Engineer: The binder covers a patch of loops and an adjoining stretch of helix on a bacterial dinitrogenase iron-molybdenum cofactor biosynthesis domain-containing protein.

The target sequence is: MKILITLEKDHVAPRFDLTREVLIAENKGEKVRTVILPRSSPEELCSFILAENVDLVVCGGIEETYYQYLLWKKIRVIDRVIGPAKEVLKRVIENNLKEGEIVK

The starting minibinder, 76 residues long, is: MSEEIKKEVKARVLKQSGYDLDNFSEENKKKMDESVEYFAGNDEMTVDEKVDALTIMIKRAYIKEAKERAAEKLNQ

Computed backbone of the complex, before any changes:
């Protein structure tokens, strides 16, 4: 399972549409990397998500059009997540993260 | 100071989203208040940025609850 978490510094990005940096985790979190995108564009981020064969997106606020697009492409989305990205990733790997959750 | 910021942010989010809190579950009302508190303490975000991010989150939460209510009625 390949997981993408939108980043703003060391936290989940508050806005999916303004995201320029993402964390990608594979192999149950044993392989983790960050990628800096050329610009903040939700369309380009969606294209990147598809090109990377991401299975699960974890993000903050995401507008309905992008949320539905990702679901239509069979990508799971856990949205409205707030907190430090490292703790959020731990929760995802433990299968213990829900939409709308504030992780401390 | 932080109470004034929280009150301003919450009021603006409700106005900007156009939603009535009476239509939210108690769980989502609690999550909204916690989210406002979290962002109000973020000195790296402007008030406008906090309001905009929270408005998007609230709209998604509202749509999710509305769909869940509709699905529950169909399964009864």
């Amino acid at each position: 399972m390949k997981i993408l978490i939108t980043l703003e510094k060391d936290h989940v990005a508050p806005r999916f549409d303004l995201t320029r940096e993402v964390l990608i985790a594979e192999n149950k979190g044993e392989k983790v990397r960050t990628v800096i995108l050329p610009r903040s564009s939700p369309e380009e981020l969606c294209s990147f998500i598809l090109a990377e064969n991401v299975d699960l997106v974890v993000c903050g606020g995401i507008e309905e059009t992008y949320y539905q697009y990702l679901l239509w492409k069979k990508i799971r989305v856990i949205d409205r997540v707030i907190g430090p990205a490292k703790e959020v990733l731990k929760r995802v790997i433990e299968n213990n993260l829900k939409e709308g959750e504030i992780v401390k | 100071m932080s109470e004034e910021i929280k009150k301003e942010v919450k009021a603006r989010v409700l106005k900007q989203s156009g939603y009535d809190l009476d239509n939210f579950s108690e769980e989502n009302k609690k999550k909204m208040d916690e989210s406002v508190e979290y962002f109000a303490g973020n000195d790296e975000m402007t008030v406008d940025e906090k309001v905009d991010a929270l408005t998007i989150m609230i709209k998604r939460a509202y749509i999710k609850e509305a769909k869940e209510r509709a699905a529950e009625k169909l399964n009864q």

What does that surface offer?

Analyst: It mixes nonpolar residues, including Pro14, Ile82 and Ile102, with charged ones such as Arg15, Glu64, Asp79 and Arg80. The binder meets them mainly with its second and third helices. All structures and outcomes here are computed predictions, with no binding measurements behind them. Each variant is compared with the reference, the best design so far.

Engineer: What happens with Lys31→Asp, Arg60→Asn and Ala61→Asp in the binder?

Analyst: Predicted affinity decreases sharply, and the binder can no longer be placed reliably. Originally, Lys31 touches target Gly100, Arg60 forms salt bridges with target Glu64 and Asp79, and Ala61 rests against target Arg80. Removing positive charge and adding acid near those carboxylates is plausibly costly, but the mutations' effects cannot be separated.

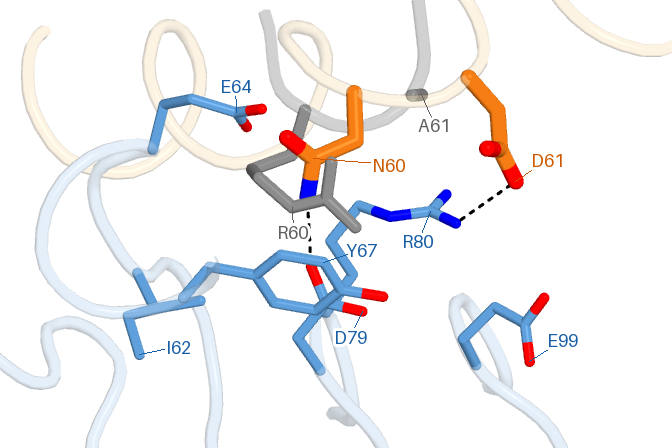
Arg60→Asn and Ala61→Asp, with old side chains gray, new ones orange, and target residues including Glu64, Asp79 and Arg80 blue. Only one of the repeated predictions is pictured each time, with dashes for its possible hydrogen bonds; the description keeps to bonds found in a majority of the models.

Engineer: What about Glu44→Asp, in a binder loop?

Analyst: It ranks about the same and is not kept. The shorter acid gives up a salt bridge to target Lys9, and binder Tyr38 loses its packing against target His11. That bridge appears to contribute little.

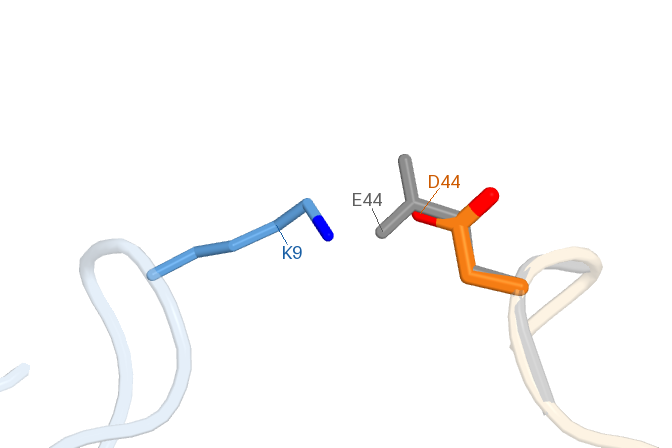
Glu44→Asp beside target Lys9.

Engineer: And Ser35→Ala, in the second helix?

Analyst: Predicted affinity is essentially unchanged, so serine stays. Either side chain only grazes target Ile82 and Ile102, leaving the hydroxyl with no evident interface role.

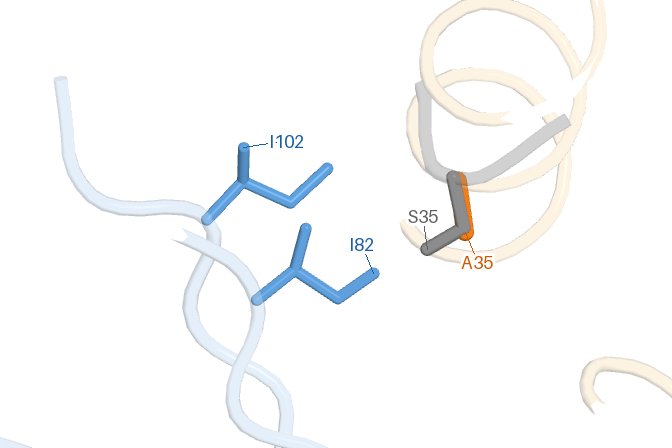
Ser35→Ala near target Ile82 and Ile102.

Engineer: How does Met57→Ile fare, in the third helix?

Analyst: It ranks better and becomes the reference. Methionine contacts target Gly60, Gly61, Arg80 and Ile82, while isoleucine retains only Gly61 and Arg80. Elsewhere, binder Lys31 gains a hydrogen bond to the backbone of target Gly100. The shorter, less flexible side chain may let the binder settle more favorably despite touching less of the target.

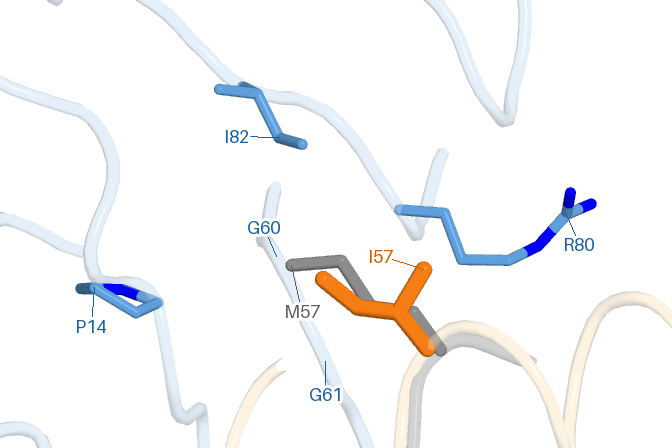
Met57→Ile among target Pro14, Gly60, Gly61, Arg80 and Ile82.

Engineer: What does Phe39→Tyr do in the second helix?

Analyst: Predicted affinity decreases, and phenylalanine stays. Both rings lie against target Pro14 and Ile82, so the contacts alone do not explain it. One possibility is that a hydroxyl is poorly accommodated beside these nonpolar residues.

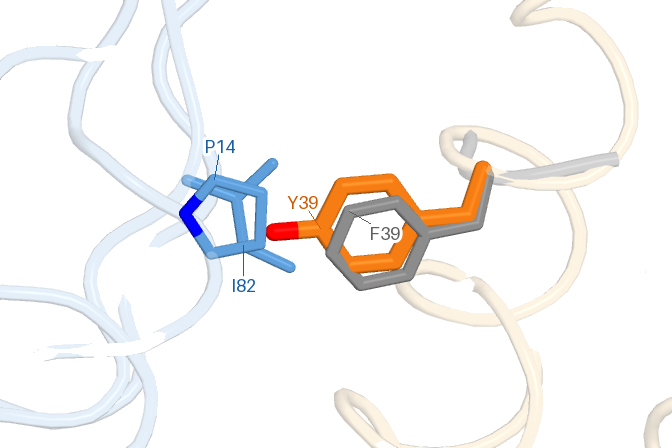
Phe39→Tyr beside target Pro14 and Ile82.

Engineer: Suppose Phe39→Tyr comes together with Ile5→Tyr and Ile63→Val?

Analyst: That variant ranks level with the reference and is set aside. Position 39 still meets target Pro14 and Ile82, position 63 in the third helix still meets target Glu64, and position 5 in the first helix has no lasting target contact. Since Tyr39 alone ranks worse, the other two mutations may together offset its cost.

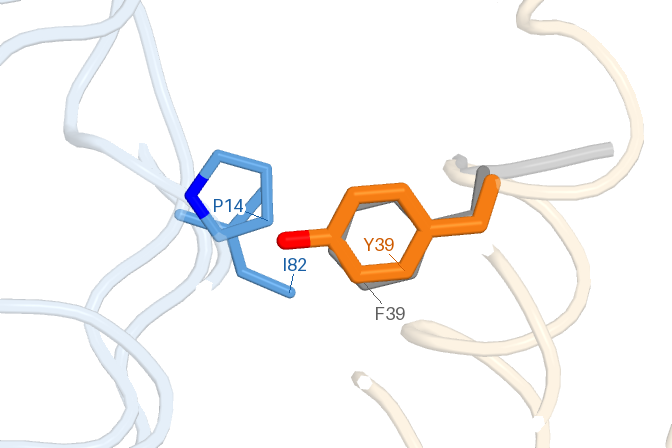
Phe39→Tyr in the combined variant, with target Pro14 and Ile82.

Engineer: And Ile5→Tyr, Asn23→Asp and Ile63→Val?

Analyst: Predicted affinity increases, and all three join Ile57 in the reference. Valine sits against target Glu64 as isoleucine does, while position 5 and loop position 23 make no consistent target contact before or after. The contacts leave the gain unexplained, and no single mutation can take the credit.

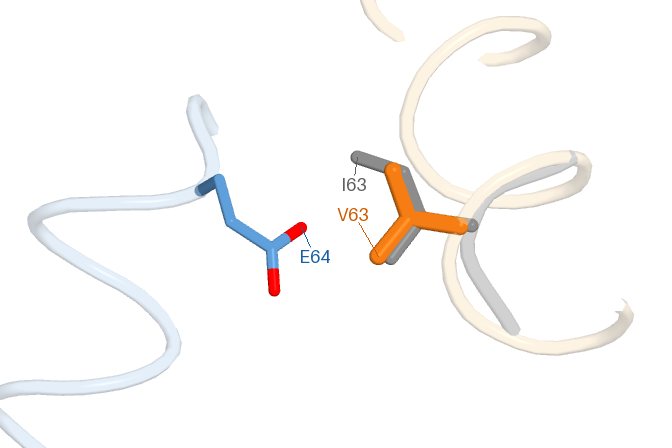
Ile63→Val beside target Glu64.

Engineer: What comes of Val9→Ile, in the first helix?

Analyst: The ranking hardly moves, and valine remains. Neither residue engages the target consistently, so the extra carbon has no obvious way to help there.

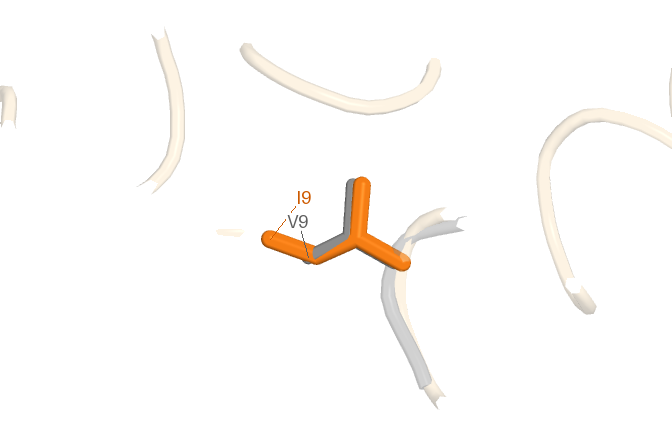
Val9→Ile, with no target residue close enough to draw.

Engineer: How about Glu34→Ala, in the second helix?

Analyst: Predicted affinity holds steady, and the reference stands. Glutamate rests against target Ile102, which alanine scarcely reaches. The hydrogen bond from binder Lys31 to target Gly100 also disappears, suggesting that neither interaction is essential.

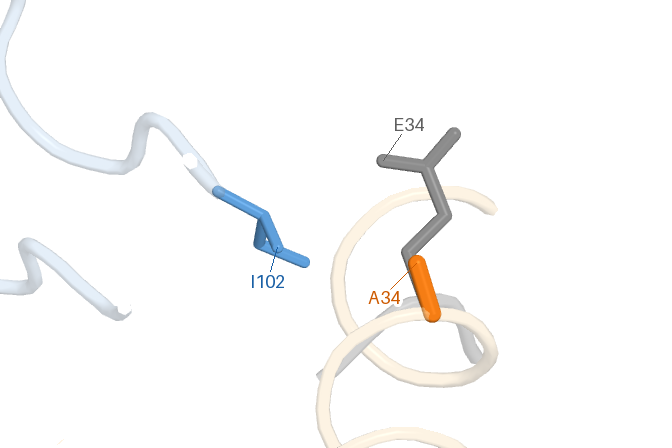
Glu34→Ala near target Ile102.

Engineer: What if Ser35→Ala and Glu44→Asp are combined with Glu72→Leu?

Analyst: The variant ranks much as the reference does, and none is carried forward. Position 35 still only brushes target Ile82 and Ile102, and position 72 in the third helix has no stable target partner either way. Here Asp44 preserves the salt bridge to target Lys9, so the shorter acid can reach it.

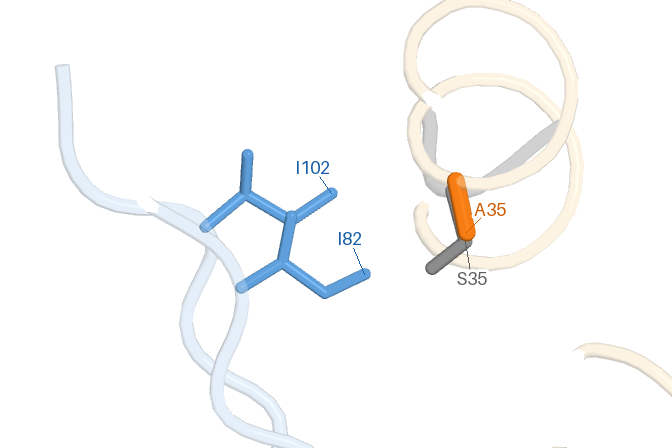
Ser35→Ala in the combined variant, near target Ile82 and Ile102.

Engineer: What does reversing a charge with Glu34→Lys do?

Analyst: There is no appreciable change in predicted affinity, so glutamate stays. As with alanine, contact with target Ile102 fades and binder Lys31 loses its hydrogen bond to target Gly100. Acidic, neutral and basic residues rank alike here, so charge seems unimportant.

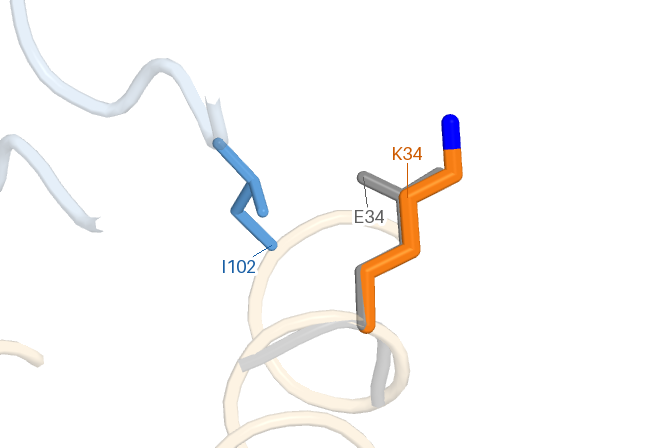
Glu34→Lys near target Ile102.

Engineer: And Ser35→Ala alone, on the current reference?

Analyst: Again it ranks about the same and is not adopted. Both residues remain at the fringe of target Ile82 and Ile102, consistent with either small side chain serving equally well.

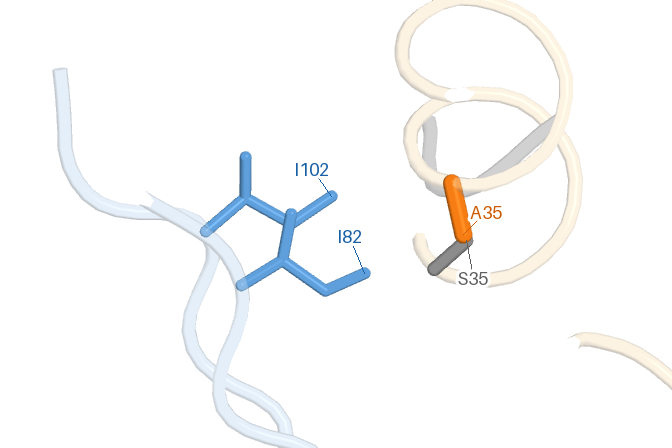
Ser35→Ala alongside target Ile82 and Ile102.

Engineer: What follows from Tyr38→Asn and Phe39→Val in the second helix, with Ile56→Lys in the third?

Analyst: The variant ranks far worse. Tyr38 hydrogen bonds to target His11, Phe39 covers target Pro14, and both rings lean on target Ile82, whereas their smaller replacements hardly reach the surface. Lys56 forms a salt bridge with target Glu63, but loses isoleucine's contact with target Ile62 and brings positive charge near target Arg15.

Elsewhere, binder Asp52 gains a bridge to that arginine, while binder Lys31 and Ile57 lose their packing against target Gly100 and Gly61, respectively. The new charge pairs apparently cannot make up for the lost fit, though each mutation's share is unknown.

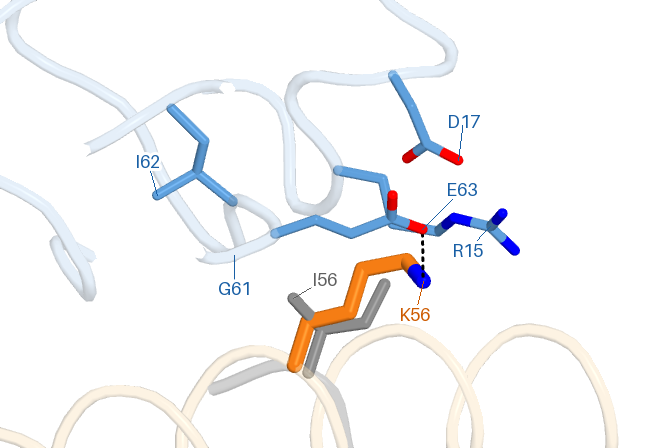
Ile56→Lys among target Arg15, Asp17, Gly61, Ile62 and Glu63.

Engineer: What about Arg60→Tyr, in the third helix?

Analyst: Predicted affinity decreases greatly. Tyrosine still lies against target Glu64, Tyr67 and Arg80, but lacks arginine's salt bridges to Glu64 and Asp79, its hydrogen bond to Tyr67 and its contact with Ile62. Binder Lys31 also lets go of target Gly100. This mutation isolates position 60 and suggests that bulk cannot replace arginine's charged, hydrogen-bonding tip, even with the target's positive Arg80 nearby.

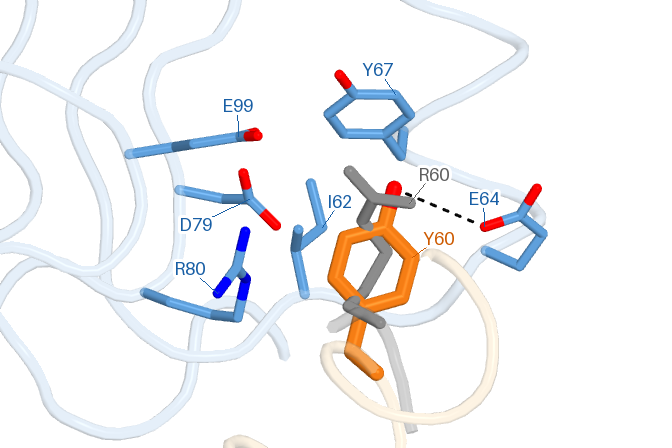
Arg60→Tyr with target residues including Glu64, Tyr67, Asp79 and Arg80.

Engineer: How do Glu34→Asp, Arg60→Lys and Val63→Ser fare together?

Analyst: They rank much worse. Asp34 maintains contact with target Ile102. Lys60 keeps the salt bridge to target Asp79, but loses the bridge to Glu64 and the hydrogen bond to Tyr67. Target Glu64 also loses its contact with binder position 63 and its bridge to binder Lys67. Lysine's amine probably cannot span the partners that arginine's broad guanidinium group reaches, although the accompanying mutations may contribute to the decline.

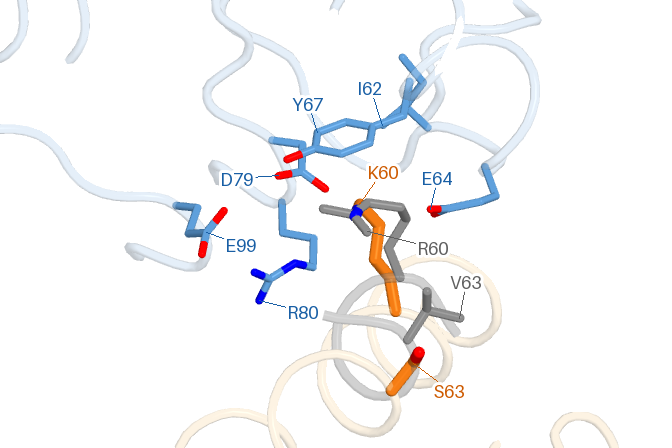
Arg60→Lys and Val63→Ser with target residues including Glu64, Tyr67 and Asp79.

Engineer: And Asp52→Glu, Ile56→Arg and Ile57→Pro, all in the third helix?

Analyst: Predicted affinity decreases steeply. Position 52 only skims target Arg15 with either acid. Arg56 gains salt bridges to target Asp17 and Glu63, but loses Ile62 and sits near the like charge of Arg15. Pro57 still touches target Gly61 and Arg80, yet proline lacks a backbone hydrogen bond donor and may distort the helix.

Binder Tyr38 and Met45 also lose packing against target His11 and Pro14, respectively, and binder Lys31 loses its hydrogen bond to target Gly100. Repulsion and distortion are both plausible causes, but neither is isolated.

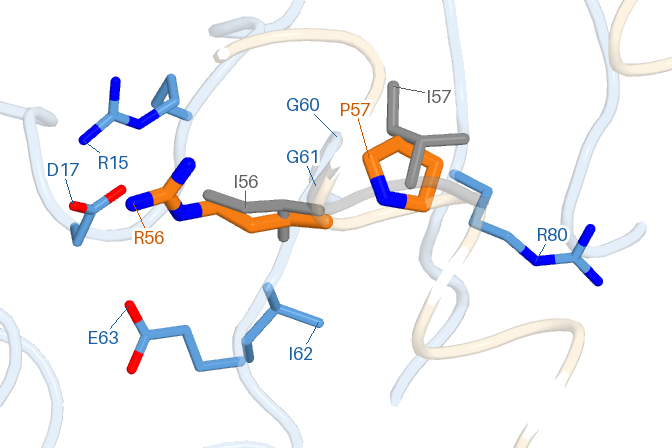
Ile56→Arg and Ile57→Pro with target residues including Arg15, Asp17, Gly61, Glu63 and Arg80.

Engineer: Which design ranks best overall?

Analyst: The one carrying Ile5→Tyr, Asn23→Asp, Met57→Ile and Ile63→Val. It ranks far better than the starting design, and its interface is predicted with confidence.

Its sequence is: MSEEYKKEVKARVLKQSGYDLDDFSEENKKKMDESVEYFAGNDEMTVDEKVDALTIIIKRAYVKEAKERAAEKLNQ

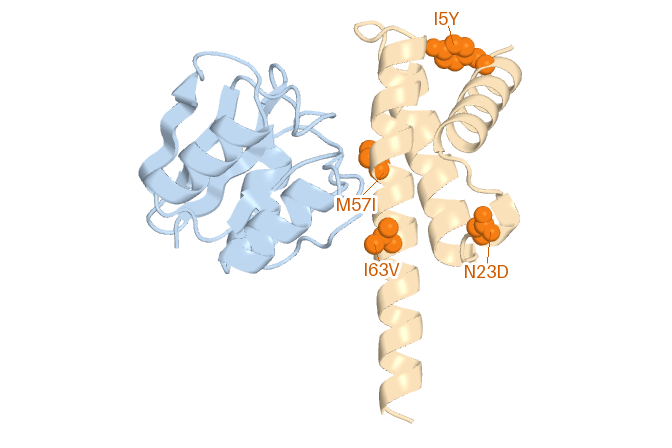
The whole final complex, with the target pale blue, the binder pale orange and side chains that differ from the start as orange spheres.

Engineer: What does this target want from a binder?

Analyst: The predictions most clearly favor arginine at binder position 60, linking target Glu64, Asp79 and Tyr67. Nearby, they prefer isoleucine to methionine at 57, and over target Pro14 and Ile82 they prefer phenylalanine to tyrosine at 39. They also appear to favor an aromatic hydrogen-bonding residue at 38 and branched nonpolar residues at 56 and 63, though that evidence comes only from combined mutations. Tyr5, Asp23 and Val63 are favored as a set.

Binder positions 9, 34, 35, 44 and 72 tolerate the substitutions tried without a predicted gain. The predictions argue against replacing Arg60, and against combinations that shrink the aromatic pair, put positive charge at 56 beside target Arg15, or introduce proline into the third helix. They favor keeping the nonpolar fit and the Arg60 network intact over trading either for new salt bridges.